A tryptophan on one of the target's strands sits beside the nanobody's CDR2 loop, offering it a broad aromatic surface. The target is a DUF1036 domain-containing protein from a Hyphomicrobiales bacterium.

Target sequence: MAVSTAVAMNITVSGARAELSVCNDSKSRIAVAVGYKEGEVWVTEGWWNLQPDTCEPILQPPLDERFYYLFARDWDTGGDWGGATPMCTQTKVFTIRGVKDCVSRGFIRSGYSEIDTGDAKSWTVRLSPKSGPDG

Starting nanobody: QVQLVESGGGLVQAGGSLRLSCAASGYTLSDLTTGWFRQAPGKEREGVAAMSPDEDIILYADSVKGRFTISRDKGKNTVYLQMDSLKPEDTATYYCAARRTSRYASYPYQWGQGTQVTVSS

Co-folded model of the target and the binder:
């Protein structure tokens, strides 16, 4: 019968559980940090540790912003995934409010990559091994 | 300024495949975040897939994950969207987009003209 399964009506559901997942497509153990806006303040948070070939939800609903930031470190090879947006990290597990003056506050300035969700409800970010010179 | 030109759209039956291309001129794609958006009639434009400048951070909307693959050829300054297992719900105009790395979401996208994809039952 009918139902509501929400699917049908789902309901619902997907929207209520919108999340940002990260998949580790490398063969290394990695640690992920994320940046997000909470109110008017940018916050960075780490670390989520992901085994090779696994996917994990990283940010829990509700995900009301369009832009998120991501940095990840390869524990086995020492490389990283990031970009040109400076935000803070530190070596131990952290939640850091504010993205200015990381070093003078005792943190590390790390380059995060911007993730534009484009207003879709749920997203998956894949972290692939770096491409060769030709890309 | 960047100019982006999409091609490869068309009509295809459900379950089929298409490959969209987006050729860039005026700037190299290797310095830009690039991606694909789509807009169906009566709906707002939504993101589909995106790729970081280093190509190692790749984003997919969950509605297309596992079916669509974004890739890029730096030598041809071209970004691609391989679309497999197409569904009627994928019918839309697909737009290529590029932007410089944002400093907290401040840079505007540069957009292509769009290419139509129509998936029939």

That tryptophan is Trp81, with residues numbered sequentially along each chain rather than by an antibody scheme. Nearby, the nanobody's CDR2 and adjoining framework formed backbone hydrogen bonds along the target's Ser122–Ser128 stretch, while CDR3 reached the target's acidic Glu114 and Asp116. All structures and binding effects here are computed and would need confirming by experiment.

## Mutant 1: D56I+T101S

D56I+T101S was predicted to bind far more weakly than the starting design, and yielded no reliable pose. CDR2's Asp56 had rested against target Trp81 and formed a salt bridge with target Lys130, which isoleucine cannot do. CDR3's Thr101 had only grazed the target, making the lost charge the likelier cause.

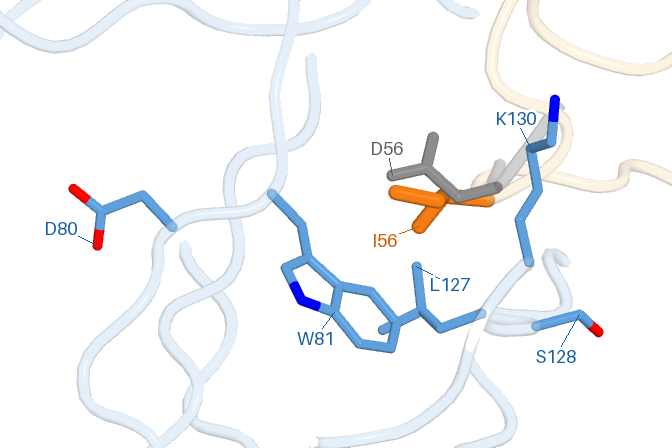
D56I near target Trp81, Ser128 and Lys130, with the old side chain in gray, the new one in orange and target residues in blue. In every panel, a dashed line is a polar contact in that particular model; the text goes by what most predictions agree on, which may be fewer bonds.

## Mutant 2: R99F+A105I

With R99F+A105I in CDR3, predicted affinity fell sharply, and the complex could not be modelled with confidence. Phenylalanine cannot replace Arg99's salt bridge to target Glu114, and isoleucine may have crowded the spot where Ala105 brushed target Tyr69 and Glu114.

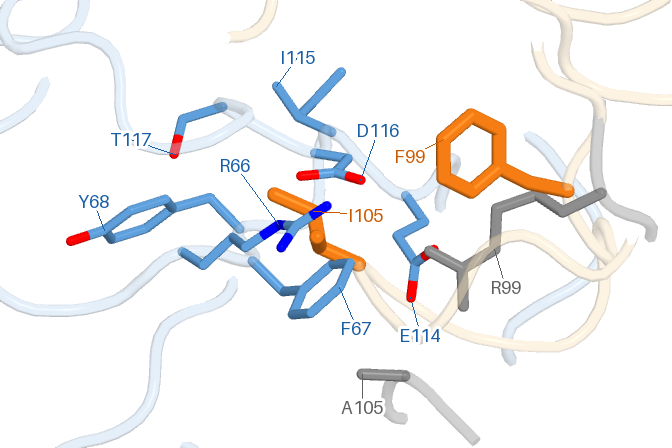
R99F+A105I laid onto the earlier design's pose, near target Phe67, Glu114 and Asp116.

## Mutant 3: I58T+Y104P

I58T+Y104P was predicted to bind better and became the best design so far. In CDR2, Thr58 kept the backbone hydrogen bond to target Arg126. CDR3's Tyr104 had nestled against target Trp42, Thr85, Met87 and Val99, whereas proline made no lasting contact. The contacts don't explain the gain, though proline may have stiffened the loop.

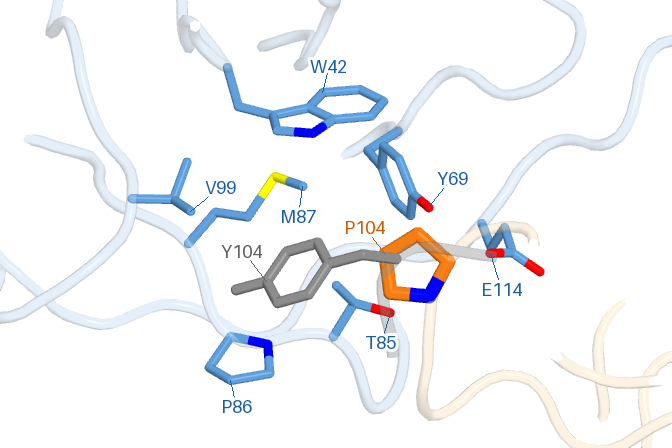
Y104P with target Trp42, Thr85, Met87 and Val99.

## Mutant 4: D54Y+D56W+L59M

The CDR2 combination D54Y+D56W+L59M was predicted to be strongly deleterious. Tyr54 found new contacts at target Gly82 and Gly83, and Met59 added target Val125 to leucine's partners. However, Trp56 gave up the salt bridge to target Lys130 and the pose shifted, suggesting that extra bulk was a poor substitute for charge.

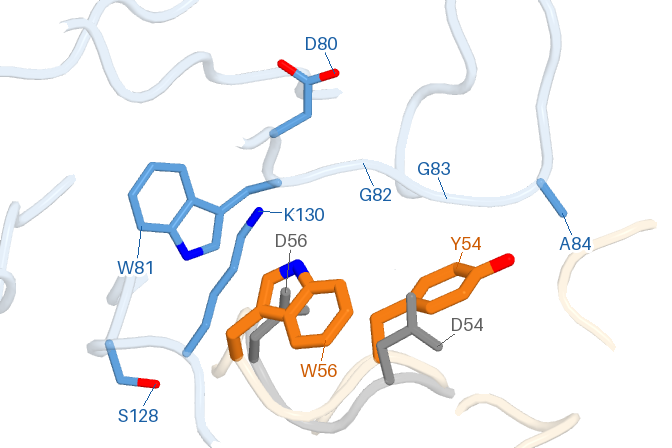
D54Y+D56W beside target Trp81, Gly82, Gly83 and Lys130.

## Mutant 5: D56L+T101V+Y109F

Predicted affinity decreased with D56L+T101V+Y109F. Leu56 still lay against target Trp81 and Lys130 but formed no salt bridge, and Val101 stayed peripheral. In CDR3, removing Tyr109's hydroxyl removed its hydrogen bond to target Asp116. Either polar loss could account for the result.

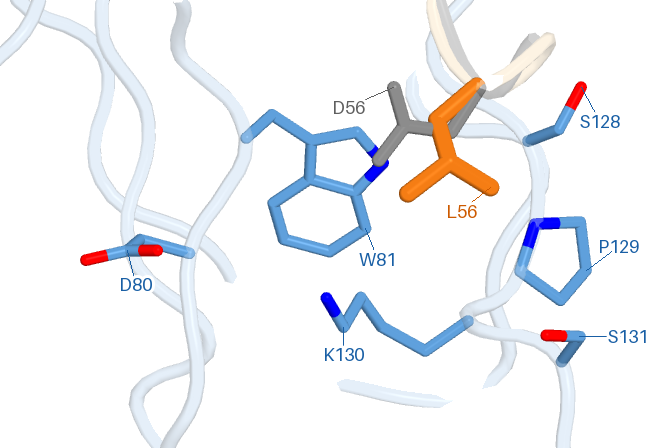
D56L next to target Trp81, Ser128 and Lys130.

## Mutant 6: S52N+R99K+T101D

S52N+R99K+T101D was predicted to bind more tightly, and all three mutations were carried forward. Lys99 preserved the salt bridge to target Glu114, so either basic residue could serve. CDR2's Asn52 only skimmed target Gly82 and Ser113, as Asp101 did target Gly83 and Ala84. No new contact clearly explains the improvement.

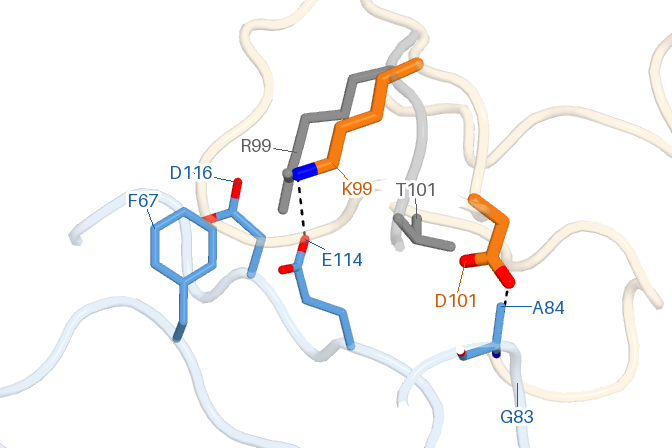
R99K+T101D near target Gly83, Ala84 and Glu114.

## Mutant 7: D56N+I57T+D101N

D56N+I57T+D101N was predicted to bind far worse, leaving no dependable pose. Asparagine keeps Asp56's shape but lacks the charge that paired with target Lys130. Threonine offers less hydrophobic surface than CDR2's Ile57, which had leaned on target Trp81 and Leu127. Asp101 had made little contact to lose.

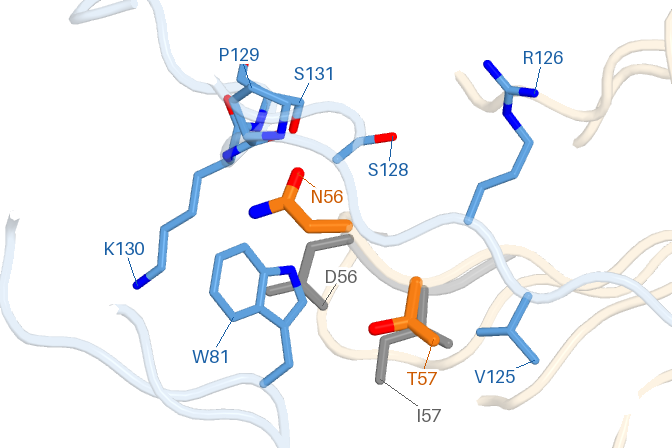
D56N+I57T beside target Trp81, Ser128 and Lys130.

## Mutant 8: L59N+P104R

L59N+P104R was predicted to be neutral and was not kept. Leu59 had touched target Ile115, Trp123 and Val125. Asparagine lost Ile115 but added a hydrogen bond to Trp123, perhaps an even trade. Arg104 merely brushed target Glu114, without forming a salt bridge.

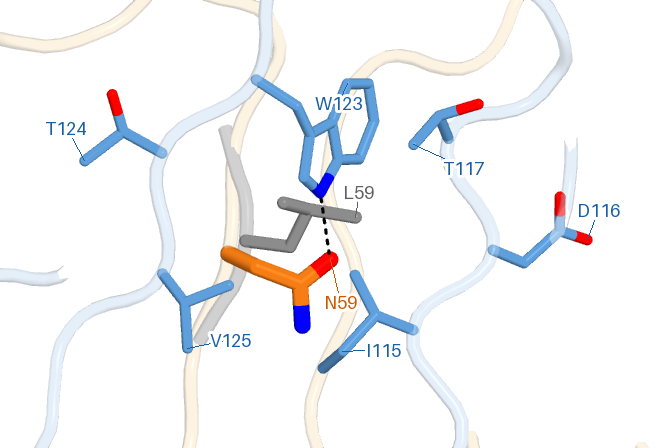
L59N among target Ile115, Trp123 and Val125.

## Mutant 9: I57Y+P104T+A105V

A large drop in predicted affinity followed I57Y+P104T+A105V, and no credible pose emerged. Tyrosine may have been too big for Ile57's place against target Trp81 and Leu127. The CDR3 changes could also have disturbed Ala105's backbone hydrogen bond to target Glu114.

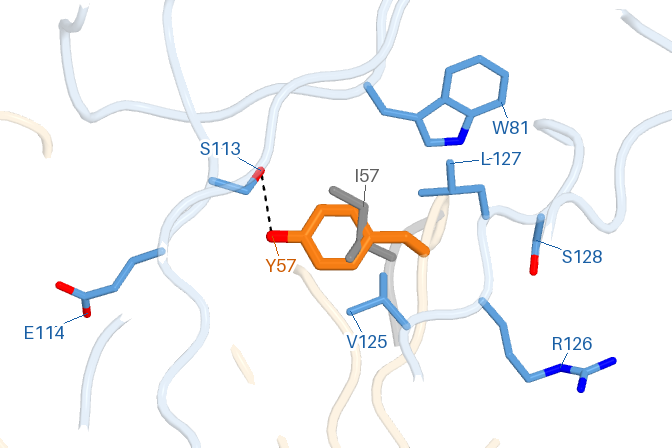
I57Y with target Trp81, Val125 and Leu127.

## Mutant 10: K99N+S102W+Y109N

K99N+S102W+Y109N, all in CDR3, was predicted to bind more weakly. Lys99's salt bridge to target Glu114 and Tyr109's hydrogen bond to target Asp116 both disappeared, probably because asparagine is short and uncharged. Trp102, like the serine before it, found no stable partner.

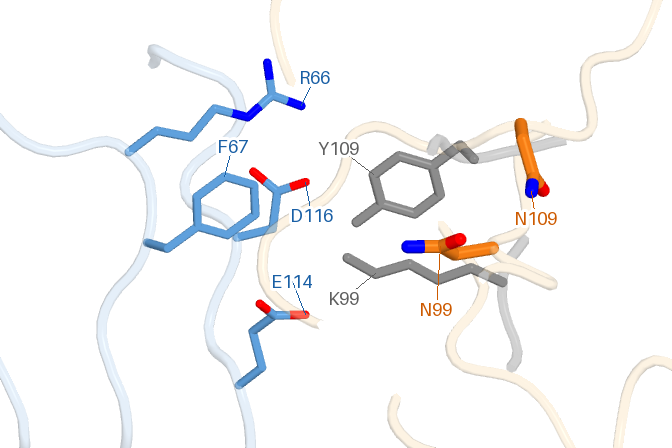
K99N+Y109N near target Glu114 and Asp116.

## Mutant 11: D56G+I57E

For D56G+I57E, predicted affinity decreased steeply, and the nanobody could not be placed reliably. Glycine removed the side chain that paired with target Lys130, while glutamate brought a charge to the spot facing hydrophobic target Trp81 and Leu127. Moving the acid along by one residue apparently did not compensate.

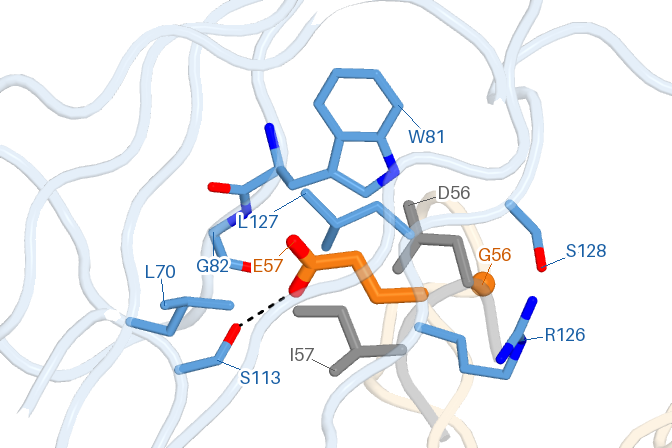
D56G+I57E near target Trp81, Leu127 and Ser128.

## Mutant 12: K99Y+D101E

K99Y+D101E was predicted to be deleterious. The longer Glu101 reached target Ser113 and Glu114, hydrogen bonding to the latter's backbone, but Tyr99 lost the salt bridge to Glu114. Swapping a positive charge for a ring beside this acidic patch probably outweighed the new contacts.

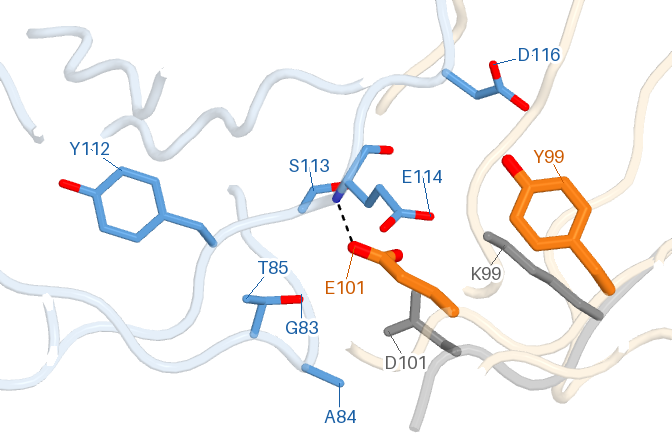
K99Y+D101E with target Ser113, Glu114 and Asp116.

## Mutant 13: S102G+S106G

Predicted affinity increased with S102G+S106G, making it the best design so far. Neither CDR3 serine had held a lasting contact. Gly102 now lightly touched target Ala84 and Thr85, Gly106 did the same at target Phe67, and the nanobody's Asp101 settled against Ala84. Glycine's flexibility may have let the loop lie closer.

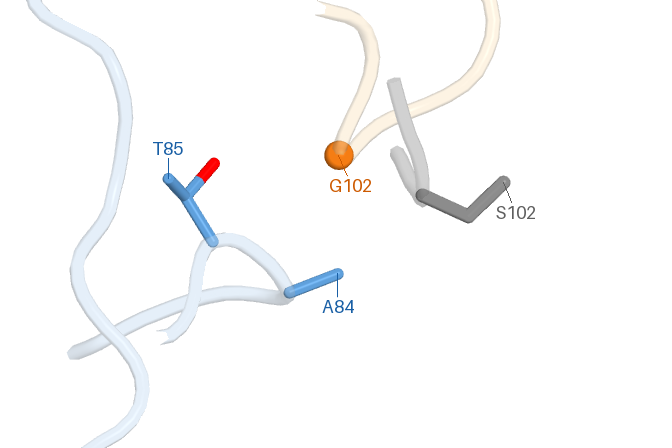
S102G beside target Ala84 and Thr85.

## Mutant 14: I57H+A105V

I57H+A105V was predicted to bind much more weakly, with no trustworthy pose. Histidine put a polar ring where Ile57 had met target Trp81 and Leu127. Valine added branching where Ala105 now sat against target Phe67. Either could have spoiled a close fit.

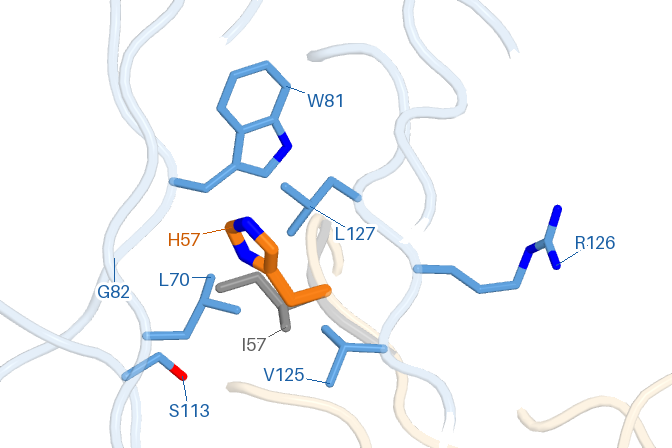
I57H laid onto the earlier design's pose, near target Trp81, Val125 and Leu127.

## Mutant 15: L59A+D101Y

L59A+D101Y left predicted affinity essentially unchanged and was set aside. Ala59 lost target Ile115 but still touched target Trp123 and Val125. Tyr101 lay along target Gly83 and Ala84, giving up aspartate's hydrogen bond to the Ala84 backbone. Both positions appeared tolerant, although opposing effects might have cancelled.

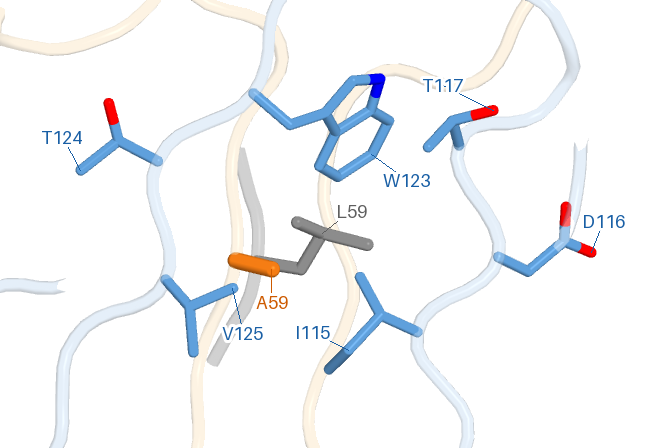
L59A with target Ile115, Trp123 and Val125.

## Mutant 16: T58D+Y109K

T58D+Y109K was predicted to bind worse. Asp58 gained a salt bridge to target Arg126, and Lys109 replaced tyrosine's hydrogen bond to target Asp116 with a salt bridge. The nanobody's framework Glu44 also came close to the like-charged target Asp119. That repulsion, or the cost of stripping water from the new charges, may have outweighed the pairings.

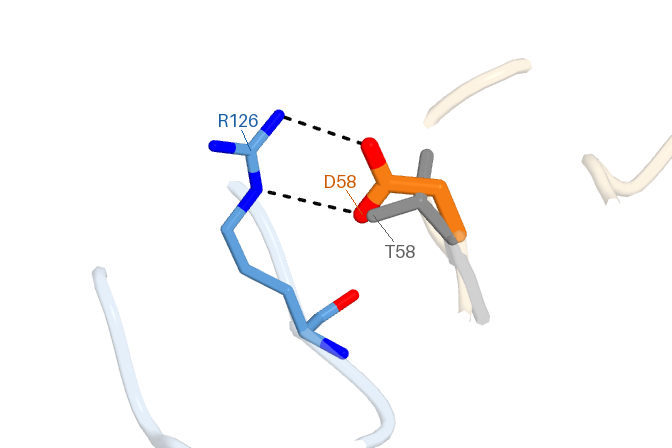
T58D beside target Arg126.

## What this target wants

The best design overall was mutant 13, carrying S52N+I58T+R99K+T101D+S102G+Y104P+S106G, and it was predicted to bind far more tightly than the starting nanobody.

Final sequence: QVQLVESGGGLVQAGGSLRLSCAASGYTLSDLTTGWFRQAPGKEREGVAAMNPDEDITLYADSVKGRFTISRDKGKNTVYLQMDSLKPEDTATYYCAAKRDGRPAGYPYQWGQGTQVTVSS

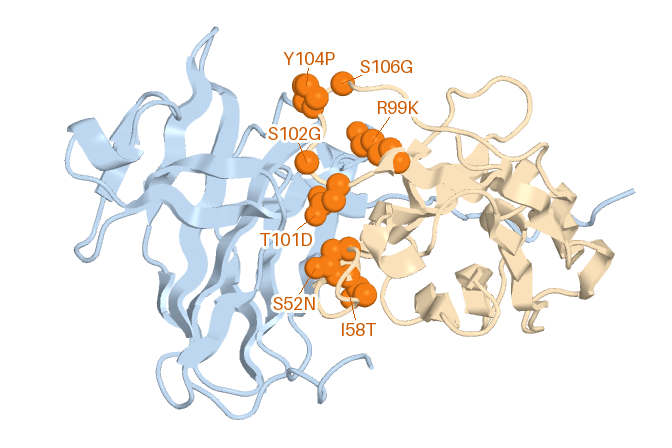
The final complex, with the target in pale blue, the nanobody in pale orange and side chains that differ from the start as orange spheres.

Every mutant combined several mutations, so preferences at single positions are inferences. The modelled interface rested on backbone hydrogen bonds from nanobody residues 56, 58, 60 and 62 to target Ser128, Arg126, Thr124 and Ser122, supported by framework Gly47 and Lys65.

In the nanobody's CDR2, the predictions favor aspartate at 56 for target Lys130, and isoleucine at 57 against target Trp81 and Leu127. In CDR3, they favor lysine or arginine at 99 for target Glu114, tyrosine at 109 for target Asp116, and a small alanine at 105. Glycines at 102 and 106 were favored as a pair, while positions 59, 101 and 104 accepted varied side chains.

The predictions argue against removing the charge at nanobody position 56 or 99, replacing Ile57 with a polar or aromatic residue, enlarging Ala105, or giving up Tyr109. Extra aromatic bulk or new salt bridges did not rescue predicted binding when those residues were changed.